Antibody edits at the surface of a RelE/ParE toxin

An asparagine sits in a loop of our target, a bacterial RelE/ParE family toxin, with three of the starting antibody's light-chain residues gathered around it. What does such a site ask of a binder? The structures here are computed rather than measured, so read every effect on binding as a prediction.

The target: MYSLKLHDKVYDDLKVLDKALIVKIFKKLKQIQQSPKIGENLGNKNGMNLSGFKKVYLDKKRVRIVFEVQDSILTIYTIAIGQRDDMEVYKKAFDRL

The starting antibody Fv: VH: QVQLQESGPGLVKPSETLSLTCTVSGFSISDYDLHWVRQAPGKGLEWLGVIWNNGETYYNTPFTSRLTISVDTSKNQFSLKLSSVTAADTAVYYCARGWVFDGFHWGQGTLVTVSS VL: EIVLTQSPDFQSVTPKEKVTITCRASQSVYRALHWYQQKPDQSPKLLIKHASKLESGIPSRFSGSGSGTDFTLTINSLEAEDAATYYCQQILYTPFTFGQGTKLEIK

This is the structural model for those sequences.
Amino acid sequence: MYSLKLHDKVYDDLKVLDKALIVKIFKKLKQIQQSPKIGENLGNKNGMNLSGFKKVYLDKKRVRIVFEVQDSILTIYTIAIGQRDDMEVYKKAFDRL
Amino acid sequence: QVQLQESGPGLVKPSETLSLTCTVSGFSISDYDLHWVRQAPGKGLEWLGVIWNNGETYYNTPFTSRLTISVDTSKNQFSLKLSSVTAADTAVYYCARGWVFDGFHWGQGTLVTVSS
Amino acid sequence: EIVLTQSPDFQSVTPKEKVTITCRASQSVYRALHWYQQKPDQSPKLLIKHASKLESGIPSRFSGSGSGTDFTLTINSLEAEDAATYYCQQILYTPFTFGQGTKLEIK
Repeated sequence: MYSLKLHDKVYDDLKVLDKALIVKIFKKLKQIQQSPKIGENLGNKNGMNLSGFKKVYLDKKRVRIVFEVQDSILTIYTIAIGQRDDMEVYKKAFDRL
Repeated sequence: QVQLQESGPGLVKPSETLSLTCTVSGFSISDYDLHWVRQAPGKGLEWLGVIWNNGETYYNTPFTSRLTISVDTSKNQFSLKLSSVTAADTAVYYCARGWVFDGFHWGQGTLVTVSS
Repeated sequence: EIVLTQSPDFQSVTPKEKVTITCRASQSVYRALHWYQQKPDQSPKLLIKHASKLESGIPSRFSGSGSGTDFTLTINSLEAEDAATYYCQQILYTPFTFGQGTKLEIK
């Protein structure tokens, strides 16, 4: 239903991942394309304005996907691995606007 | 078409509460952050506060004790209440829709005069 | 609080000239800066979002540039209808803030 768009920098996020994980990520992206409501709205995080961003986790919360849904387009801004600080991941997504 | 329209009394007496409603169309207020901004005659824009789509609020420092922003999702409206007003609160009041991927979409503005 | 300082406060300009307005942030706002145009008795109108993205329906003579702390709005060939006050706004951190405004008049 929704068109998928990856921010150019997302390809860099993917380059450092093994193939099995990339496959899981694209399966999750297809799920989000069918039902974007599964994403959690971010809103305000410690004074940082993240209104409009959504996130999902996969692989037991080891992978975080940060995205937007607008005009029937699903835009992926960041794919992050590990339990890095939440604000670091969100700053990266914000910088990719 | 995204539209926002302010409504409420144009004249408020000192020490009373200024109360405005913003009626919106073309979007659901539950999907966006909702802002109030004012502009005193001949002056610049002053951001008052926001209510995010998760119900959290943040009020600009000068207004933390006097400002309340609330939503009524059933009417697709949100409101501003500013208590204990003085002549310094005379301004054009704008409601606005915010979203990190876009700039503000502004209402037309409504002048509120604080006078005896 | 992030302070946005615009320059100049006021400028009187001849049609067809290039106009440059600057906005300096007291700390980095990355690209989270918008430009608005406001004509007398009107609400602000979005021109540029995220430092450099032209809003749909805005003439191509308007452009924006910059990131971090230093931002510029350019009107490449001024039209009479561009007489207005221009504001920058940061939307990265609360409280959200506006520059003090730059008023352009036509000679």

H: and L: mark the antibody's heavy and light chains, target residues have no prefix, and numbering is sequential along each chain. Our asparagine is N49. CDR-L3 meets its loop, while CDR-H3 lies across S51, F53 and the helical F94. Each step is compared with the baseline, the best design so far.

1. L:H50F replaces a CDR-L2 histidine that rests against L97. Is this variant worth pursuing? No, it is predicted to bind worse, and the histidine stays. The modelled complex is too uncertain to show what the phenylalanine touches, so contacts cannot explain the loss.

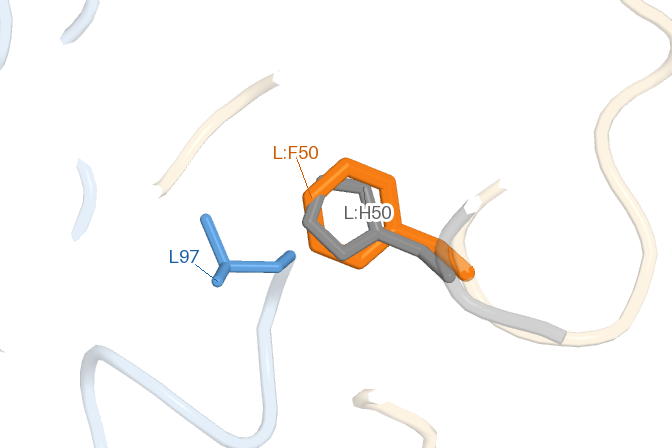
L:H50F near L97, with the old side chain gray, the new one orange and the target blue. These views use one predicted model apiece and draw its polar contacts as dashes; the description keeps to bonds found in a majority of the models.

2. H:V100G removes a CDR-H3 side chain that touches S51, F53 and F94, at a position whose backbone hydrogen-bonds to S51. Does binding survive intact? Yes, predicted binding improves, and this becomes the baseline. Glycine keeps a backbone bond to S51 and adds one to N49. H:F101 trades E68 and Y77 for N49 and F94, and H:D102 bonds to Q70. Valine, branched right beside the backbone, may keep the loop from settling.

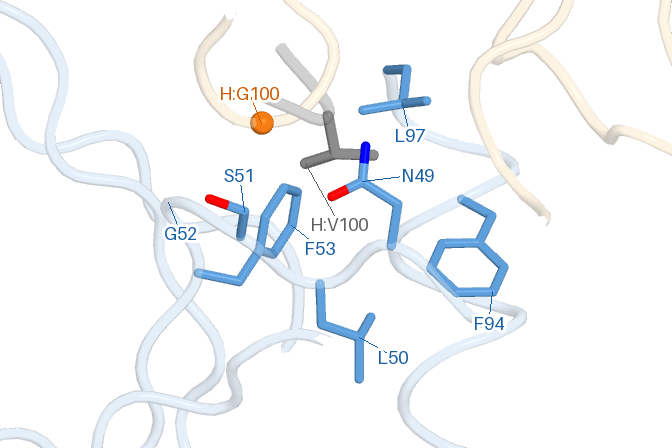
H:V100G beside N49, S51, F53 and F94.

3. H:Y32R, L:I91D and L:F96W come together. The tyrosine has no steady target contact, while in CDR-L3 the isoleucine's backbone bonds to N49 and the phenylalanine leans on it. Improvement or regression? A predicted regression, so none is kept. Both N49 contacts persist, but packing against Q70, K91 and D95 is lost elsewhere. Burying an aspartate could be costly, though no single edit can be blamed.

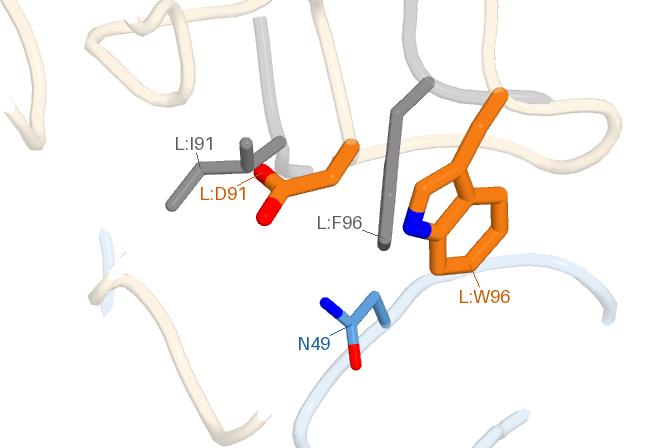
L:I91D and L:F96W around N49.

4. H:F101R replaces a CDR-H3 ring lying against N49, F53, F94 and L97. Does binding rise? No, the prediction stays about flat, and the baseline stands. Arginine forms a salt bridge with E68, bonds to the backbone of N49 and S51, and still touches F53 and F94. Lost contacts with L97 and Q70 may offset those gains.

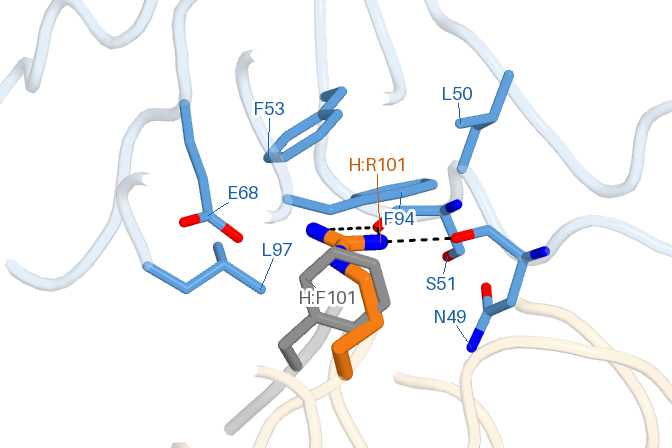
H:F101R among N49, S51, F53, E68, F94 and L97.

5. L:Y93D puts an acid where a CDR-L3 tyrosine covers M48. Would you expect that to destabilise the complex? Yes, the modelled complex is less stable, so tyrosine stays. Aspartate bonds to the backbone of M48, and H:E56 gains a bond to N44. These probably fail to repay the lost packing and the cost of drawing a carboxylate out of water.

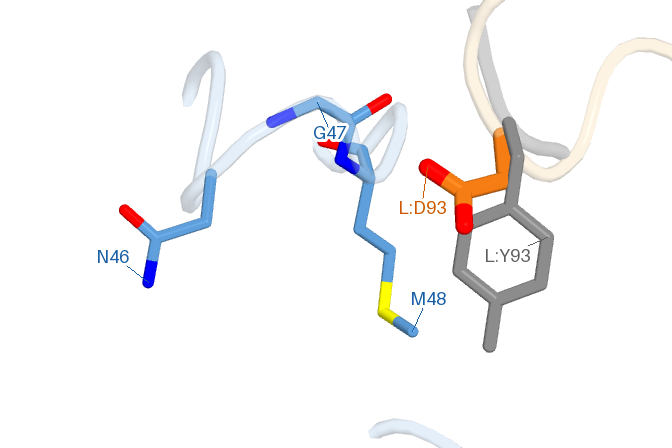
L:Y93D beside N46, G47 and M48.

6. L:R31K changes a CDR-L1 arginine that touches D95 and L97 and bonds to the latter's backbone. Is it worth pursuing? Not for binding, which is predicted to be much the same, so arginine remains. Lysine keeps only the packing against L97, suggesting that the other contacts add little while a positive charge is present.

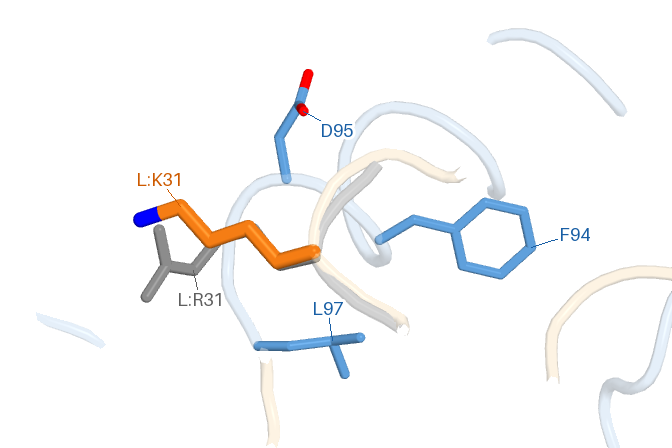
L:R31K near F94, D95 and L97.

7. Take H:W52S, L:R31E and L:T94Y together. The CDR-H2 tryptophan spans N44, N49 and S51, the arginine meets D95 and L97, and the CDR-L3 threonine bonds to G47. Does binding come through intact? No, it is predicted to weaken, and all three are dropped. Tyrosine keeps the backbone bond to G47 and touches N44 and N49, but serine and glutamate find no steady partner. Losing the broad ring, or placing an acid near D95, could each contribute.

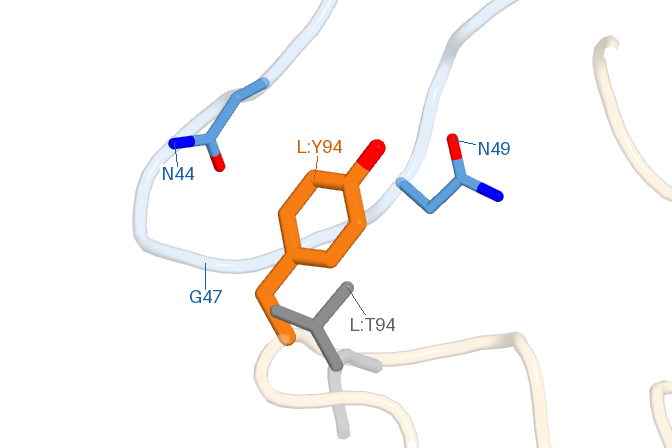
L:T94Y with N44, G47 and N49.

8. H:Y32H alters a CDR-H1 residue with no lasting hold on the target. Is that a gain or a loss? Neither: predicted binding is on par, and the baseline is unchanged. Histidine also stays out of steady contact, which probably explains the tolerance, although CDR-H3 loses some packing against N49 and Q70.

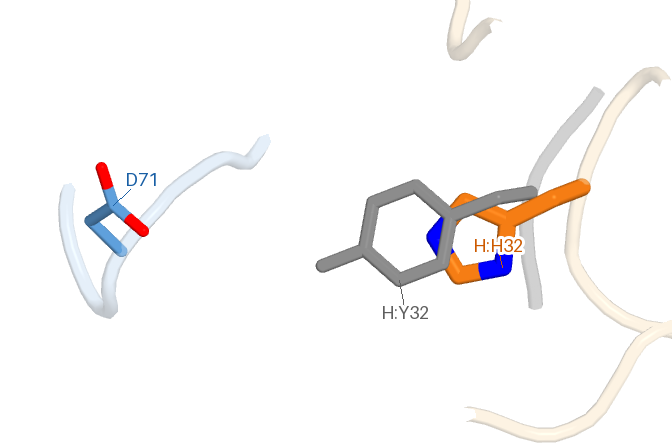
H:Y32H shown with D71.

9. H:D33Q, H:W99H and L:Y30Q involve three loops. The aspartate bonds to S51, the tryptophan lies on G52, and the tyrosine touches K91, F94 and D95. Does binding rise? No, computed binding falls, and the edits are set aside. H:Q33 still bonds to S51, H:H99 touches Q70 instead of G52, and L:Q30 keeps only F94. Reduced aromatic packing is a plausible cause, but the edits cannot be separated.

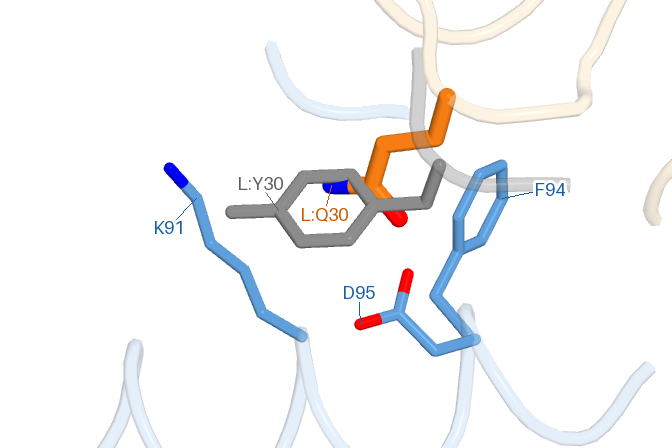
L:Y30Q beside K91, F94 and D95.

10. L:Y30K alone replaces that same CDR-L1 tyrosine, the ring against K91, F94 and D95. Would you expect a less stable complex? No, it is predicted to be far more stable, and it becomes the baseline. Lysine bonds to the backbone of D95, and contacts shift elsewhere: H:W52 reaches G43, L:Y93 reaches F94 and L:T94 bonds to N44. Meanwhile H:G100 loses its N49 bond, and H:F101 leaves F53 and F94. A flexible, positive side chain probably suits the exposed carbonyls where the target's last helix ends.

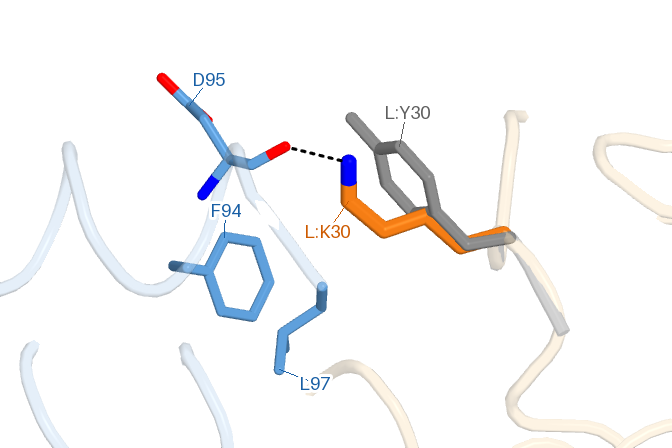
L:Y30K near F94, D95 and L97, with the old binder laid onto the new pose.

11. Now combine H:F101R, H:D102N and L:I91N. The phenylalanine touches N49 and L97, the aspartate bonds to Q70 close to the negative D71, and the isoleucine's backbone bonds to N49. Is the variant worth pursuing? Yes, it is predicted to bind better, and all three edits carry forward. Arginine pairs with E68, bonds to the backbone of N49 and S51, and touches L97. Both asparagines keep their predecessors' bonds, H:G100 regains N49, and L:K30 adds a bond to the backbone of F94. The salt bridge and reduced repulsion from D71 may both help, but the credit belongs to the set.

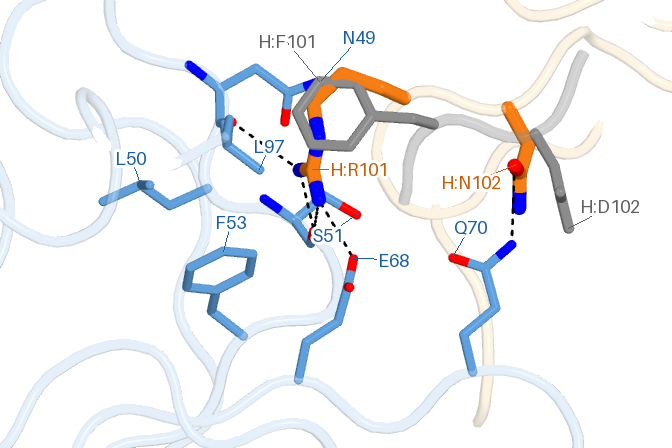
H:F101R and H:D102N with N49, S51, E68, Q70 and L97.

12. H:R101Y removes the arginine that links E68, N49, S51 and L97. Does binding survive? Yes, essentially intact in the prediction, though the baseline keeps arginine. Tyrosine bonds to the backbone of N49 and lies against N49, F53 and L97. Its packing, along with new CDR-H2 hydrogen bonds, may make up for the missing salt bridge.

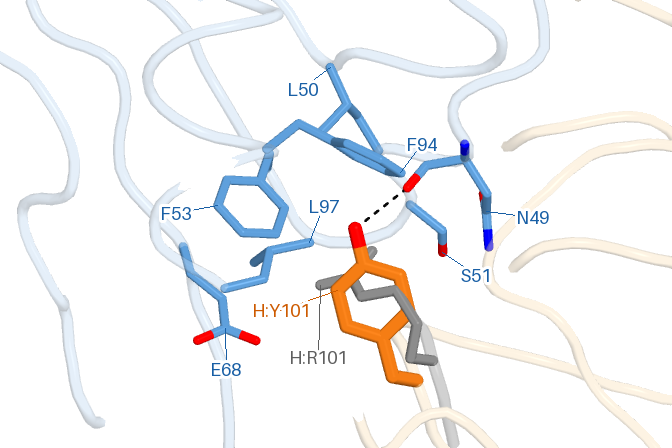
H:R101Y among N49, S51, F53, E68 and L97.

13. H:G100R adds a long side chain where glycine's backbone bonds to N49 and S51. Improvement or regression? Neither, as computed binding is about level, and glycine stays. Arginine preserves both bonds, pairs with E68, bonds to the backbone of V69 and touches Q70, while H:N102 loses its Q70 bond. So there is room here, and valine's drawback is more likely its branching than its size.

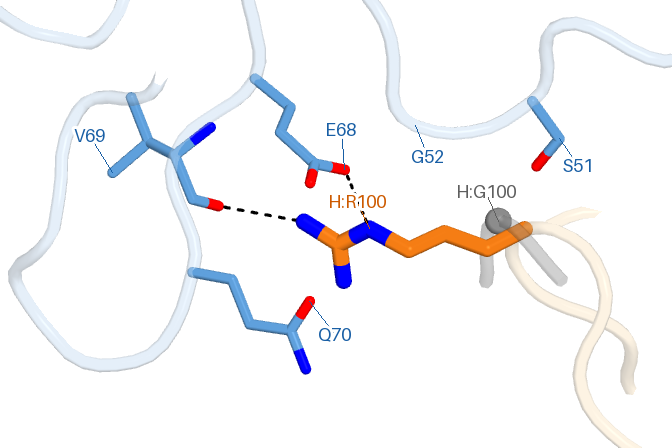
H:G100R with S51, E68, V69 and Q70.

14. L:Y93R replaces the tyrosine now resting on F94. Does binding rise? No, it is expected to hold about steady, and the edit is not kept. Arginine lies against both G47 and F94. Its long side chain can apparently supply packing that the short, acidic aspartate of step 5 cannot.

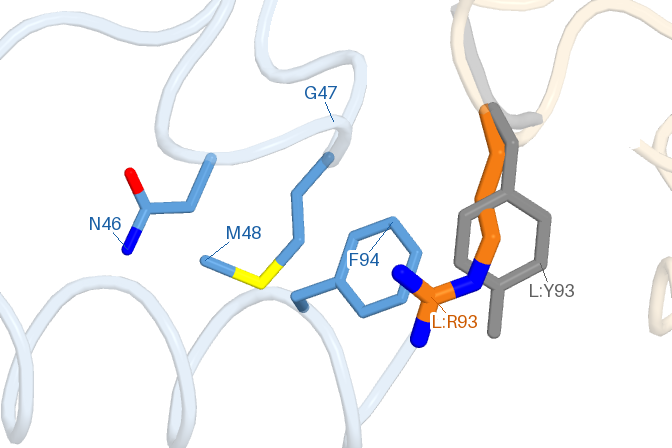
L:Y93R near G47, M48 and F94.

15. Consider H:W52I, L:K30P and L:F96Y. The tryptophan covers G43, N44, N49 and S51, the lysine bonds to the backbone of F94 and D95 and touches L97, and the phenylalanine meets N49. Would you expect destabilisation? Yes, the predicted loss is large, and the baseline holds. Tyrosine adds bonds to N44 and N49, but isoleucine keeps only G43 and N44, proline keeps only L97, and CDR-H2 lets go of N41. Weakening both flanks at once probably outweighs the new bonds.

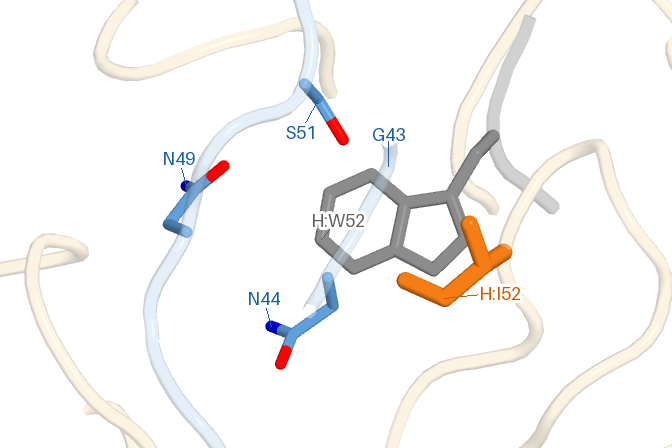
H:W52I beside G43, N44, N49 and S51.

16. H:R101L puts leucine in place of the arginine that engages E68, N49, S51 and L97. Is this one worth pursuing? No, modelled binding is worse, so arginine stays. Leucine only touches N49 and L97, and H:G100 loses its N49 bond. It seems to offer neither arginine's polar bonds nor an aromatic ring's broad face.

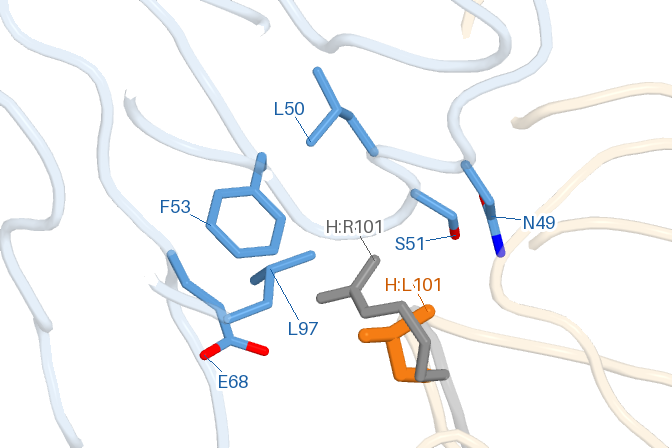
H:R101L among N49, S51, E68 and L97.

The best design overall comes from step 11 and is predicted to bind far better than the start. It carries H:V100G, H:F101R, H:D102N, L:Y30K and L:I91N.

Its sequence: VH: QVQLQESGPGLVKPSETLSLTCTVSGFSISDYDLHWVRQAPGKGLEWLGVIWNNGETYYNTPFTSRLTISVDTSKNQFSLKLSSVTAADTAVYYCARGWGRNGFHWGQGTLVTVSS VL: EIVLTQSPDFQSVTPKEKVTITCRASQSVKRALHWYQQKPDQSPKLLIKHASKLESGIPSRFSGSGSGTDFTLTINSLEAEDAATYYCQQNLYTPFTFGQGTKLEIK

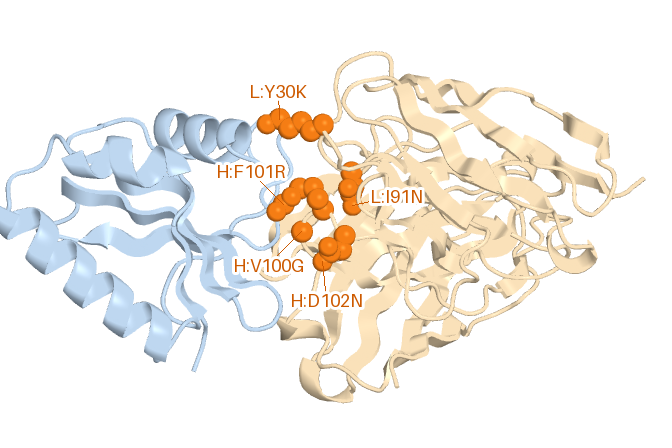
The final complex, with the target pale blue, the binder pale orange and side chains that differ from the start as orange spheres.

So what does this target want? The predictions favor backbone hydrogen bonds to the loop holding G47, N49 and S51, supplied by H:G100, L:N91, L:L92 and L:T94. At H:100 they prefer glycine or arginine to valine. At H:101 they favor a large side chain with a flat end: arginine matches phenylalanine in one background and tyrosine in another, while leucine falls short. Neutral H:N102 near D71 looks suitable, although it is tested only in combination.

On the flanks, the clearest predicted gain is lysine at L:30, bonding to the end of the last helix. L:93 accepts tyrosine or arginine, and L:31 accepts arginine or lysine. The broad H:W52 seems worth keeping, though its replacements always come with other edits. The predictions argue against aspartate at L:93 and phenylalanine at L:50, and against assuming that an added salt bridge or hydrogen bond must strengthen binding.